# Nanobody variants against a DUF2288 domain-containing protein

The target is a DUF2288 domain-containing protein.

Target sequence: MSDEGRMKYGILGEDRQSDDEKISKYTGEVAWSYLRPHFQRDALLWVDPELNLEEVAKAFTDDDTSRVANWLGNGDLVRVGQLHAAQWEDGEELFTAVVVTPFVLMQPCVG

Starting nanobody, numbered sequentially along the chain: DVQLVESGGGLVQAGGSLRLSCAASGFILSIYAMYWGRQAPGKGREWVSGIMGKHGVTAYASSVKGRFTISRDNAKNTLYLQMNNLKPEDTALYYCARHSLFSHKIDYWGQGTQVTVSS

Modelled complex:
Amino acid sequence: MSDEGRMKYGILGEDRQSDDEKISKYTGEVAWSYLRPHFQRDALLWVDPELNLEEVAKAFTDDDTSRVANWLGNGDLVRVGQLHAAQWEDGEELFTAVVVTPFVLMQPCVG
Amino acid sequence: DVQLVESGGGLVQAGGSLRLSCAASGFILSIYAMYWGRQAPGKGREWVSGIMGKHGVTAYASSVKGRFTISRDNAKNTLYLQMNNLKPEDTALYYCARHSLFSHKIDYWGQGTQVTVSS
């Protein structure tokens, strides 16, 4: 389980857990190589590490445009830029990520 | 209405230091990802450093990491680049740039400030 720092979101193979637990369980650790395609299609959003990623993801799922706009307006959500992407391409950082189609939300894994 | 005005460039000997400033007007600096780029004579443009997010996540080109520090002062709406241990290859026109909120494009550039490092 822990050796799969690249756990997939909503991917098969989970045990029989409730839907809420499945969503929480599938916000796994991923390398930049997983996020790169989403950055390339301009769909990758950085979420401030002090925010709860699942709470932010739920706001997207609920189409809570007020909350999303507030987060964008204070820098809690930011589109990932090219230099940060290049820096992470050369590193070994792990990230927590959640897919909320058409976007992917990401945070650094806290140490 | 949106303006980015760089200052602080000049001539400096190798090993020296300079601090560049980018005064922003017409927008709140901290909302946007902001970048420093440079262009040396006869060379392509390259990104040097960037800062994004509420708490200022920084990134650096490998050629300047450990020597340059990007920062911002939100009360002054100003972006900075502290450049230490300057080398002749750092000679370039330095400019700041604002990243769009909704795409990976740059939507505003400054005019730039010249940095010349003599050996």

All structures and binding outcomes here are computational predictions, not assay results.

## CDR2 and the surrounding binding face

Step 1. After Y35->F/G53->S/F102->W, the binder is predicted to show a large loss in affinity relative to the starting design, which remains the incumbent. Originally, binder Y35 rests against target G81 and L83, G53 grazes target G75 and V78, and the F102 backbone hydrogen-bonds to target R79. The variant has no reliable pose, and the three effects cannot be separated.

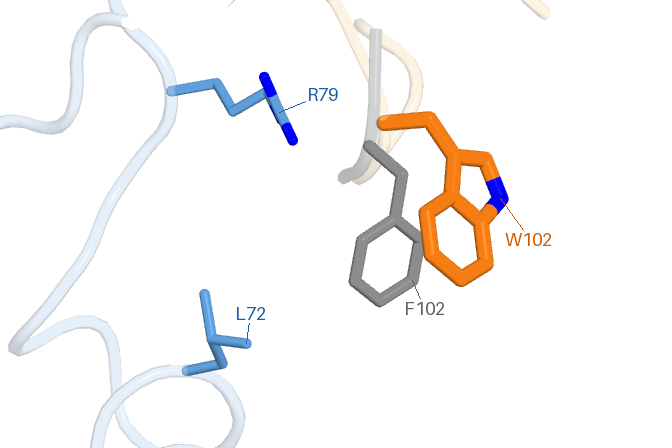
F102->W overlaid on the earlier pose, with the old side chain gray, the new one orange, and target L72 and R79 blue. Each close-up shows one of several predicted models, with close polar atoms joined by dashes; the text counts only contacts that most of the models share.

Step 2. The V57->F variant is compared with the incumbent, and its predicted binding is worse. Binder V57 lies against target W46, and its backbone hydrogen-bonds to target H84. A phenyl ring may be too bulky here, though its placement is uncertain. Valine stays.

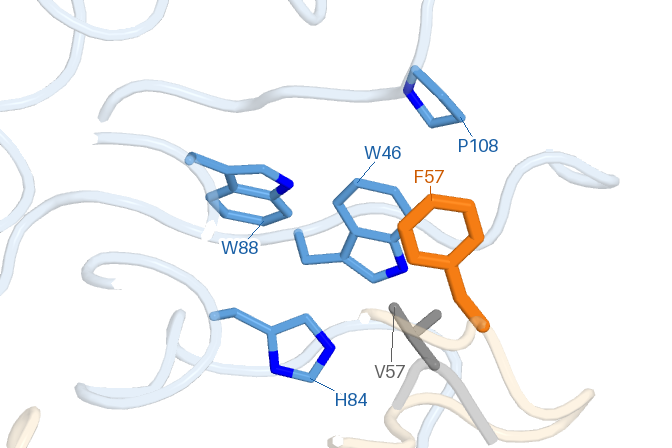
V57->F beside target W46, H84 and W88.

Step 3. Once G53->D/A59->L/L101->Q is made, the binder is expected to grip the target far more loosely than the incumbent does. Binder A59 nestles against target L83, H84 and Q87, while G53 and L101 make only glancing contact. No dependable complex emerges, and the changes are dropped. Enlarging two small residues could crowd the interface.

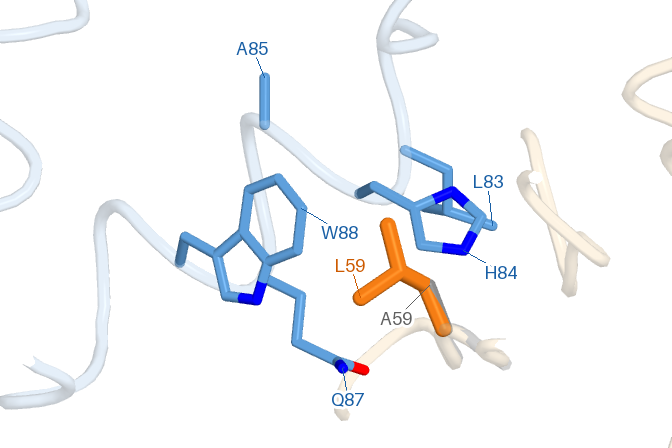
A59->L overlaid on the earlier pose, near target L83, H84 and Q87.

Step 4. M52->V/V57->H/H104->N versus the incumbent in predicted binding: a large advantage to the incumbent. Binder M52 reaches target W46, V78, H84 and W88, with V57 also covering W46, and the H104 backbone bonds to target D42. The new contacts cannot be assigned, but shortening one nonpolar side chain and making another polar plausibly uncovers this largely aromatic patch.

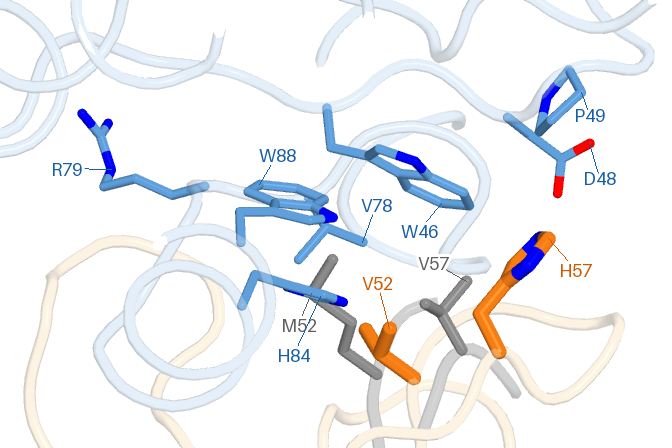
M52->V/V57->H among target W46, V78, H84 and W88.

Step 5. As far as predicted binding goes, G53->F is highly detrimental and is set aside. Binder G53 only brushes target G75 and V78, and the variant cannot be placed with confidence. Glycine may be needed for its small size or its backbone flexibility, which would also fit the losses in the combinations containing serine or aspartate.

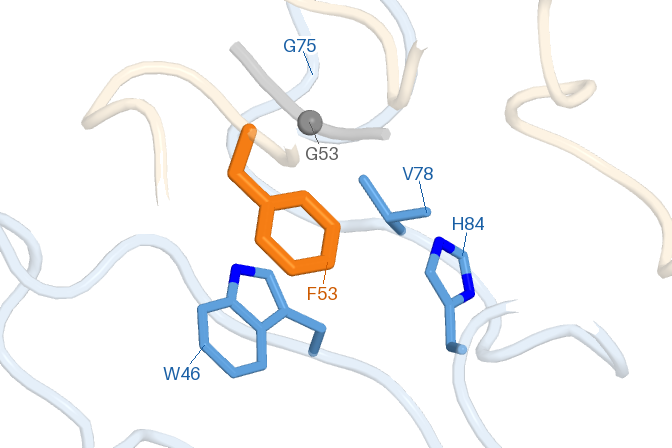
G53->F near target W46, G75, V78 and H84.

Step 6. Versus the incumbent, the M52->T variant is predicted to be much the weaker binder, so methionine stays. The variant's pose is unresolved. Threonine, like the valine of step 4, is short and branched, and probably cannot span target W46, V78, H84 and W88 as flexible methionine does.

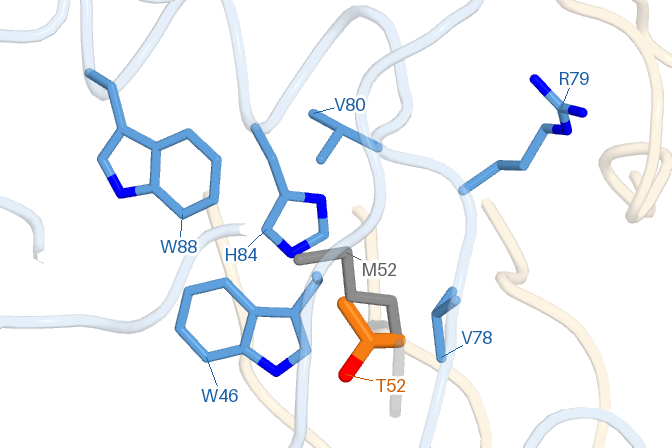
M52->T overlaid on the earlier pose, among target W46, V78, H84 and W88.

## Contacts with target D42 and D76

Step 7. After H104->S, the binder shows a predicted gain in affinity, and this variant becomes the incumbent. Both residues hydrogen-bond to target D42 through their backbone, so the contacts do not explain the gain. A small polar side chain may simply fit more easily beside the aspartate.

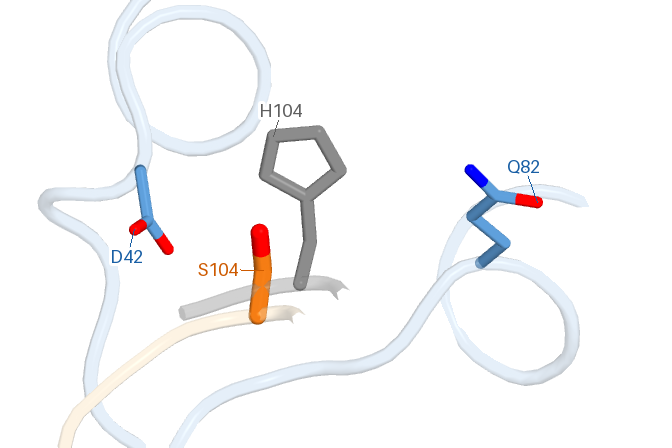
H104->S beside target D42 and Q82.

Step 8. Weighed against the incumbent, the K54->Y variant has far worse computed binding and is not kept. Binder K54 forms a salt bridge with target D76 and a backbone-to-backbone hydrogen bond with target G75. The variant yields no trustworthy pose, but uncharged tyrosine cannot supply the salt bridge, a likely reason for the loss.

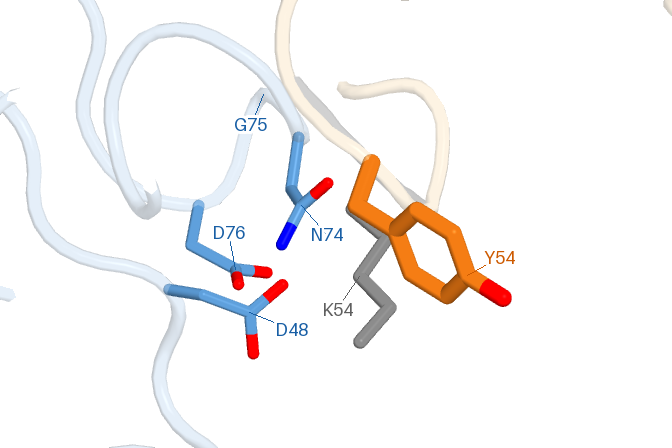
K54->Y near target D48, G75 and D76.

## Around target L72 to N74 and R79

Step 9. Once I31->N is made, the binder is expected to grip more tightly than the incumbent, and N31 is carried forward with S104. In CDR1, isoleucine only leans on target G73. Asparagine touches both G73 and N74 and hydrogen-bonds to the G73 backbone, suggesting that an amide suits this exposed stretch of main chain.

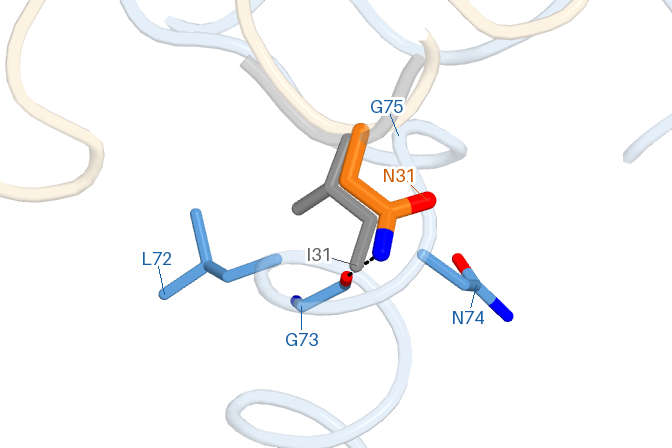
I31->N beside target G73 and N74.

Step 10. L101->I versus the incumbent in modelled binding: a tie, so leucine stays. In CDR3, L101 skims target L72, G73 and R79, whereas isoleucine settles against L72. That closer nonpolar contact brings no evident benefit.

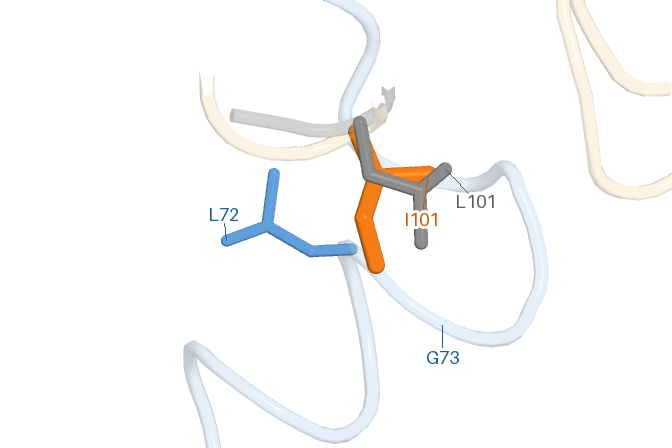
L101->I beside target L72 and G73.

Step 11. For predicted binding, N31->T/V57->N/A59->V is strongly detrimental, and the incumbent stands. Binder T31 still touches target G73 and N74 but lacks the hydrogen bond. N57 bonds to target H84 but gives up W46. V59 keeps alanine's neighbours, yet the adjacent binder T58 loses its backbone hydrogen bond to target Q87. Any of these losses could contribute.

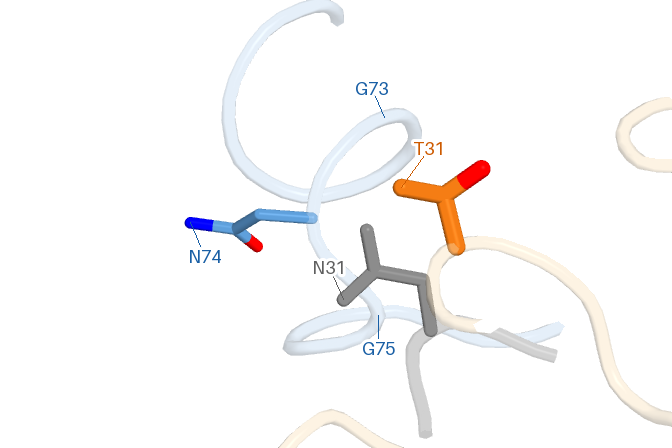
N31->T beside target G73, N74 and G75.

Step 12. Versus the incumbent, N31->P/H99->Q/F102->N is predicted to be much the stronger binder, and all three changes are adopted. Binder P31 keeps contact with target G73 and N74 without the hydrogen bond. Where H99 hardly reaches target R79 and G81, Q99 hydrogen-bonds to the R79 backbone. N102 retains the backbone bond that F102 makes to R79. The new glutamine bond is a plausible source of the gain, but no variant tests it alone.

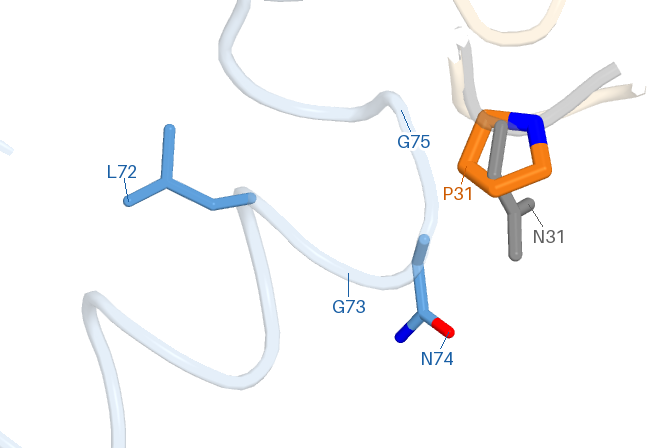
N31->P beside target G73 and N74.

Step 13. After P31->N, the binder shows predicted parity in affinity with the incumbent, and proline stays. Asparagine restores the hydrogen bond to the target G73 backbone, and both residues touch G73 and N74. That bond therefore seems dispensable, and the gain in step 12 probably comes from binder Q99, N102 or both.

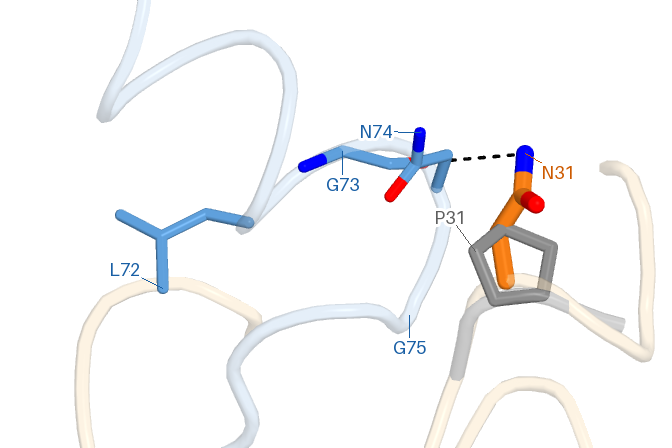
P31->N beside target G73 and N74.

## CDR3 beside target D42

Step 14. The S104->Y variant is assessed against the incumbent, and its predicted binding is worse. In the incumbent, binder S104 now bonds to target D42 through both backbone and side chain. Tyrosine instead bonds to the backbone of target D42 and L44 and lies against D42, R79 and V80. The broader contact apparently does not make up for serine's compact pairing, and serine is retained.

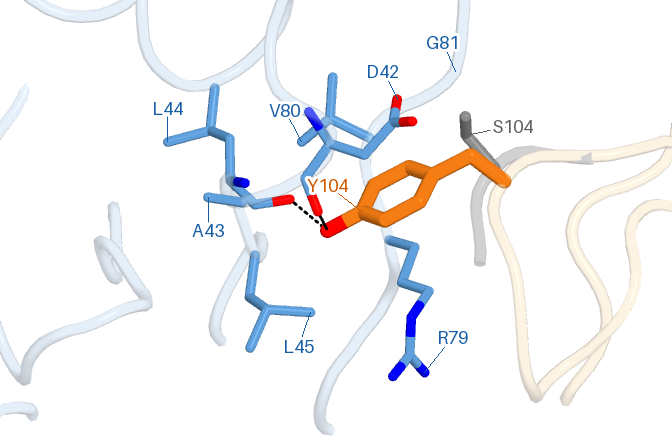
S104->Y among target D42, L44, R79 and V80.

Step 15. Once P31->N/V57->G/S104->L is made, the binder is expected to hold far more loosely, so the incumbent stays. Binder N31 regains its bond to target G73. G57 keeps the backbone bond to target H84 but has no side chain to cover W46. L104 touches target D42 and R79 without hydrogen-bonding, and binder H55 gains packing against target D48. Since P31->N alone is neutral, the loss probably lies with position 57, 104 or both.

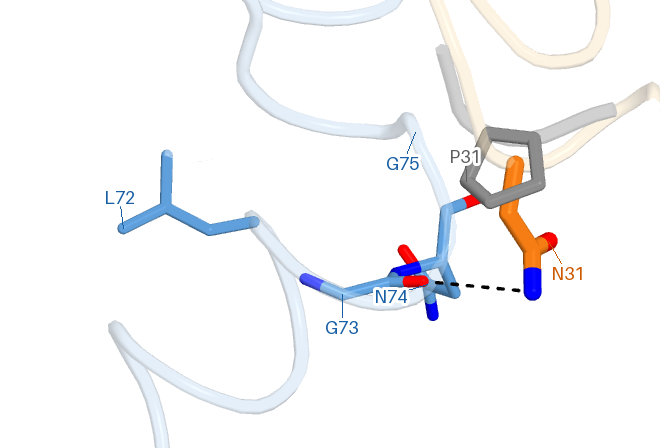
P31->N near target L72, G73, N74 and G75.

## CDR2 against the target helix at L83 to W88

Step 16. A59->M versus the incumbent in computed binding: a wide advantage to the incumbent. Methionine meets target L83, H84 and Q87 just as alanine does, but the backbone hydrogen bond from binder T58 to Q87 disappears, as in step 11. A larger side chain probably pushes this binder strand away from the helix.

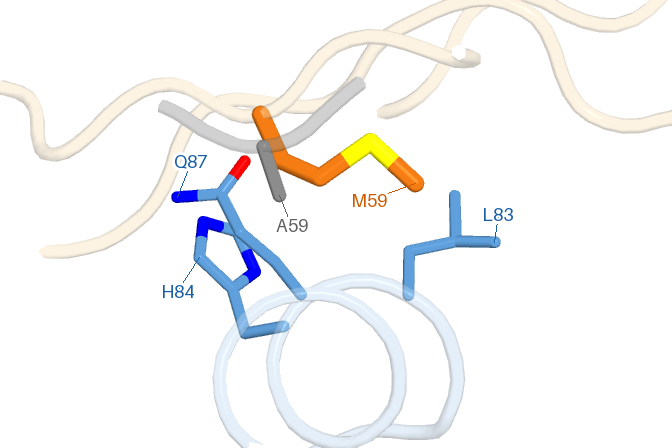
A59->M against target L83, H84 and Q87.

Step 17. As far as modelled binding goes, A59->K/L101->W/S103->T is severely detrimental and is not adopted. Binder K59 adds contact with target W88 and a salt bridge to E93. W101 extends from target L72 to G73, while T103, like serine, scarcely meets target D42 and R79. However, binder H55 loses contact with target E50, and T58 again loses its bond to Q87. Crowding at position 59 would fit step 16, though the changes are not separated here.

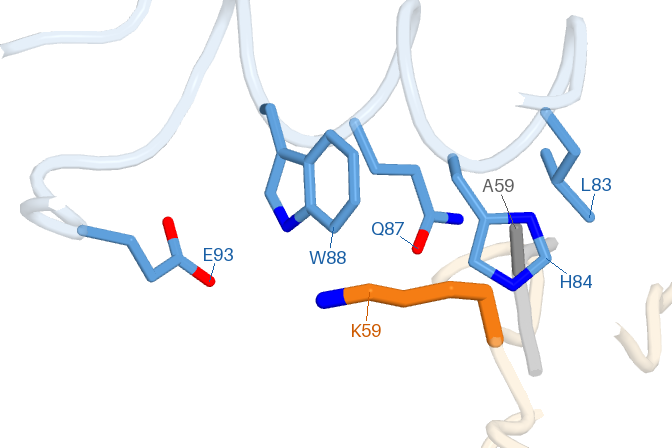
A59->K near target L83, H84, Q87, W88 and E93.

## The whole interface

The best design is the incumbent from step 12. It carries I31->P/H99->Q/F102->N/H104->S and is predicted to bind far better than the start, with a confidently modelled interface.

Final sequence: DVQLVESGGGLVQAGGSLRLSCAASGFILSPYAMYWGRQAPGKGREWVSGIMGKHGVTAYASSVKGRFTISRDNAKNTLYLQMNNLKPEDTALYYCARQSLNSSKIDYWGQGTQVTVSS

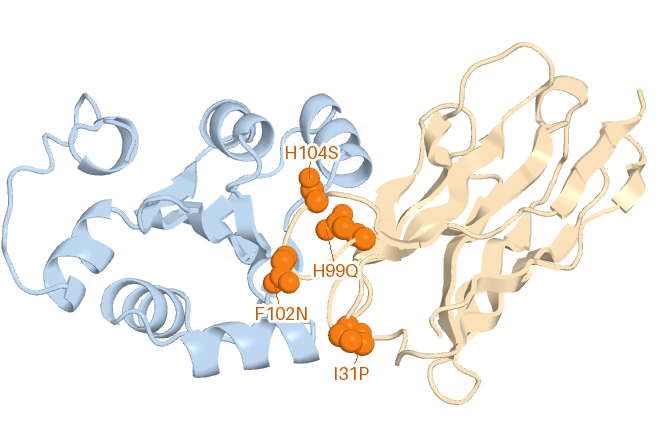
The final complex, with the target pale blue, the binder pale orange, and side chains that differ from the start as orange spheres.

The predictions favor a closely fitted CDR2. Long, flexible M52 and compact, nonpolar V57 cover the patch around target W46, and positively charged K54 pairs with target D76. Binder G53 and A59 do best left small, the latter apparently letting the T58 backbone reach target Q87. Binder Y35 and W47 against target L83, and H55 bonded to target D48, support this surface but are not tested individually.

In CDR3, the predictions favor polar residues: Q99 and N102 together along target R79, and small S104 at target D42. Leucine and isoleucine serve equally at binder position 101, as do proline and asparagine at 31. The changes to avoid are added bulk at 53, 57, 59 or 104, a shorter side chain at 52, and loss of the charge at 54. Extra contacts are not favored when they come at the cost of the backbone hydrogen bonds to target Q87 or D42.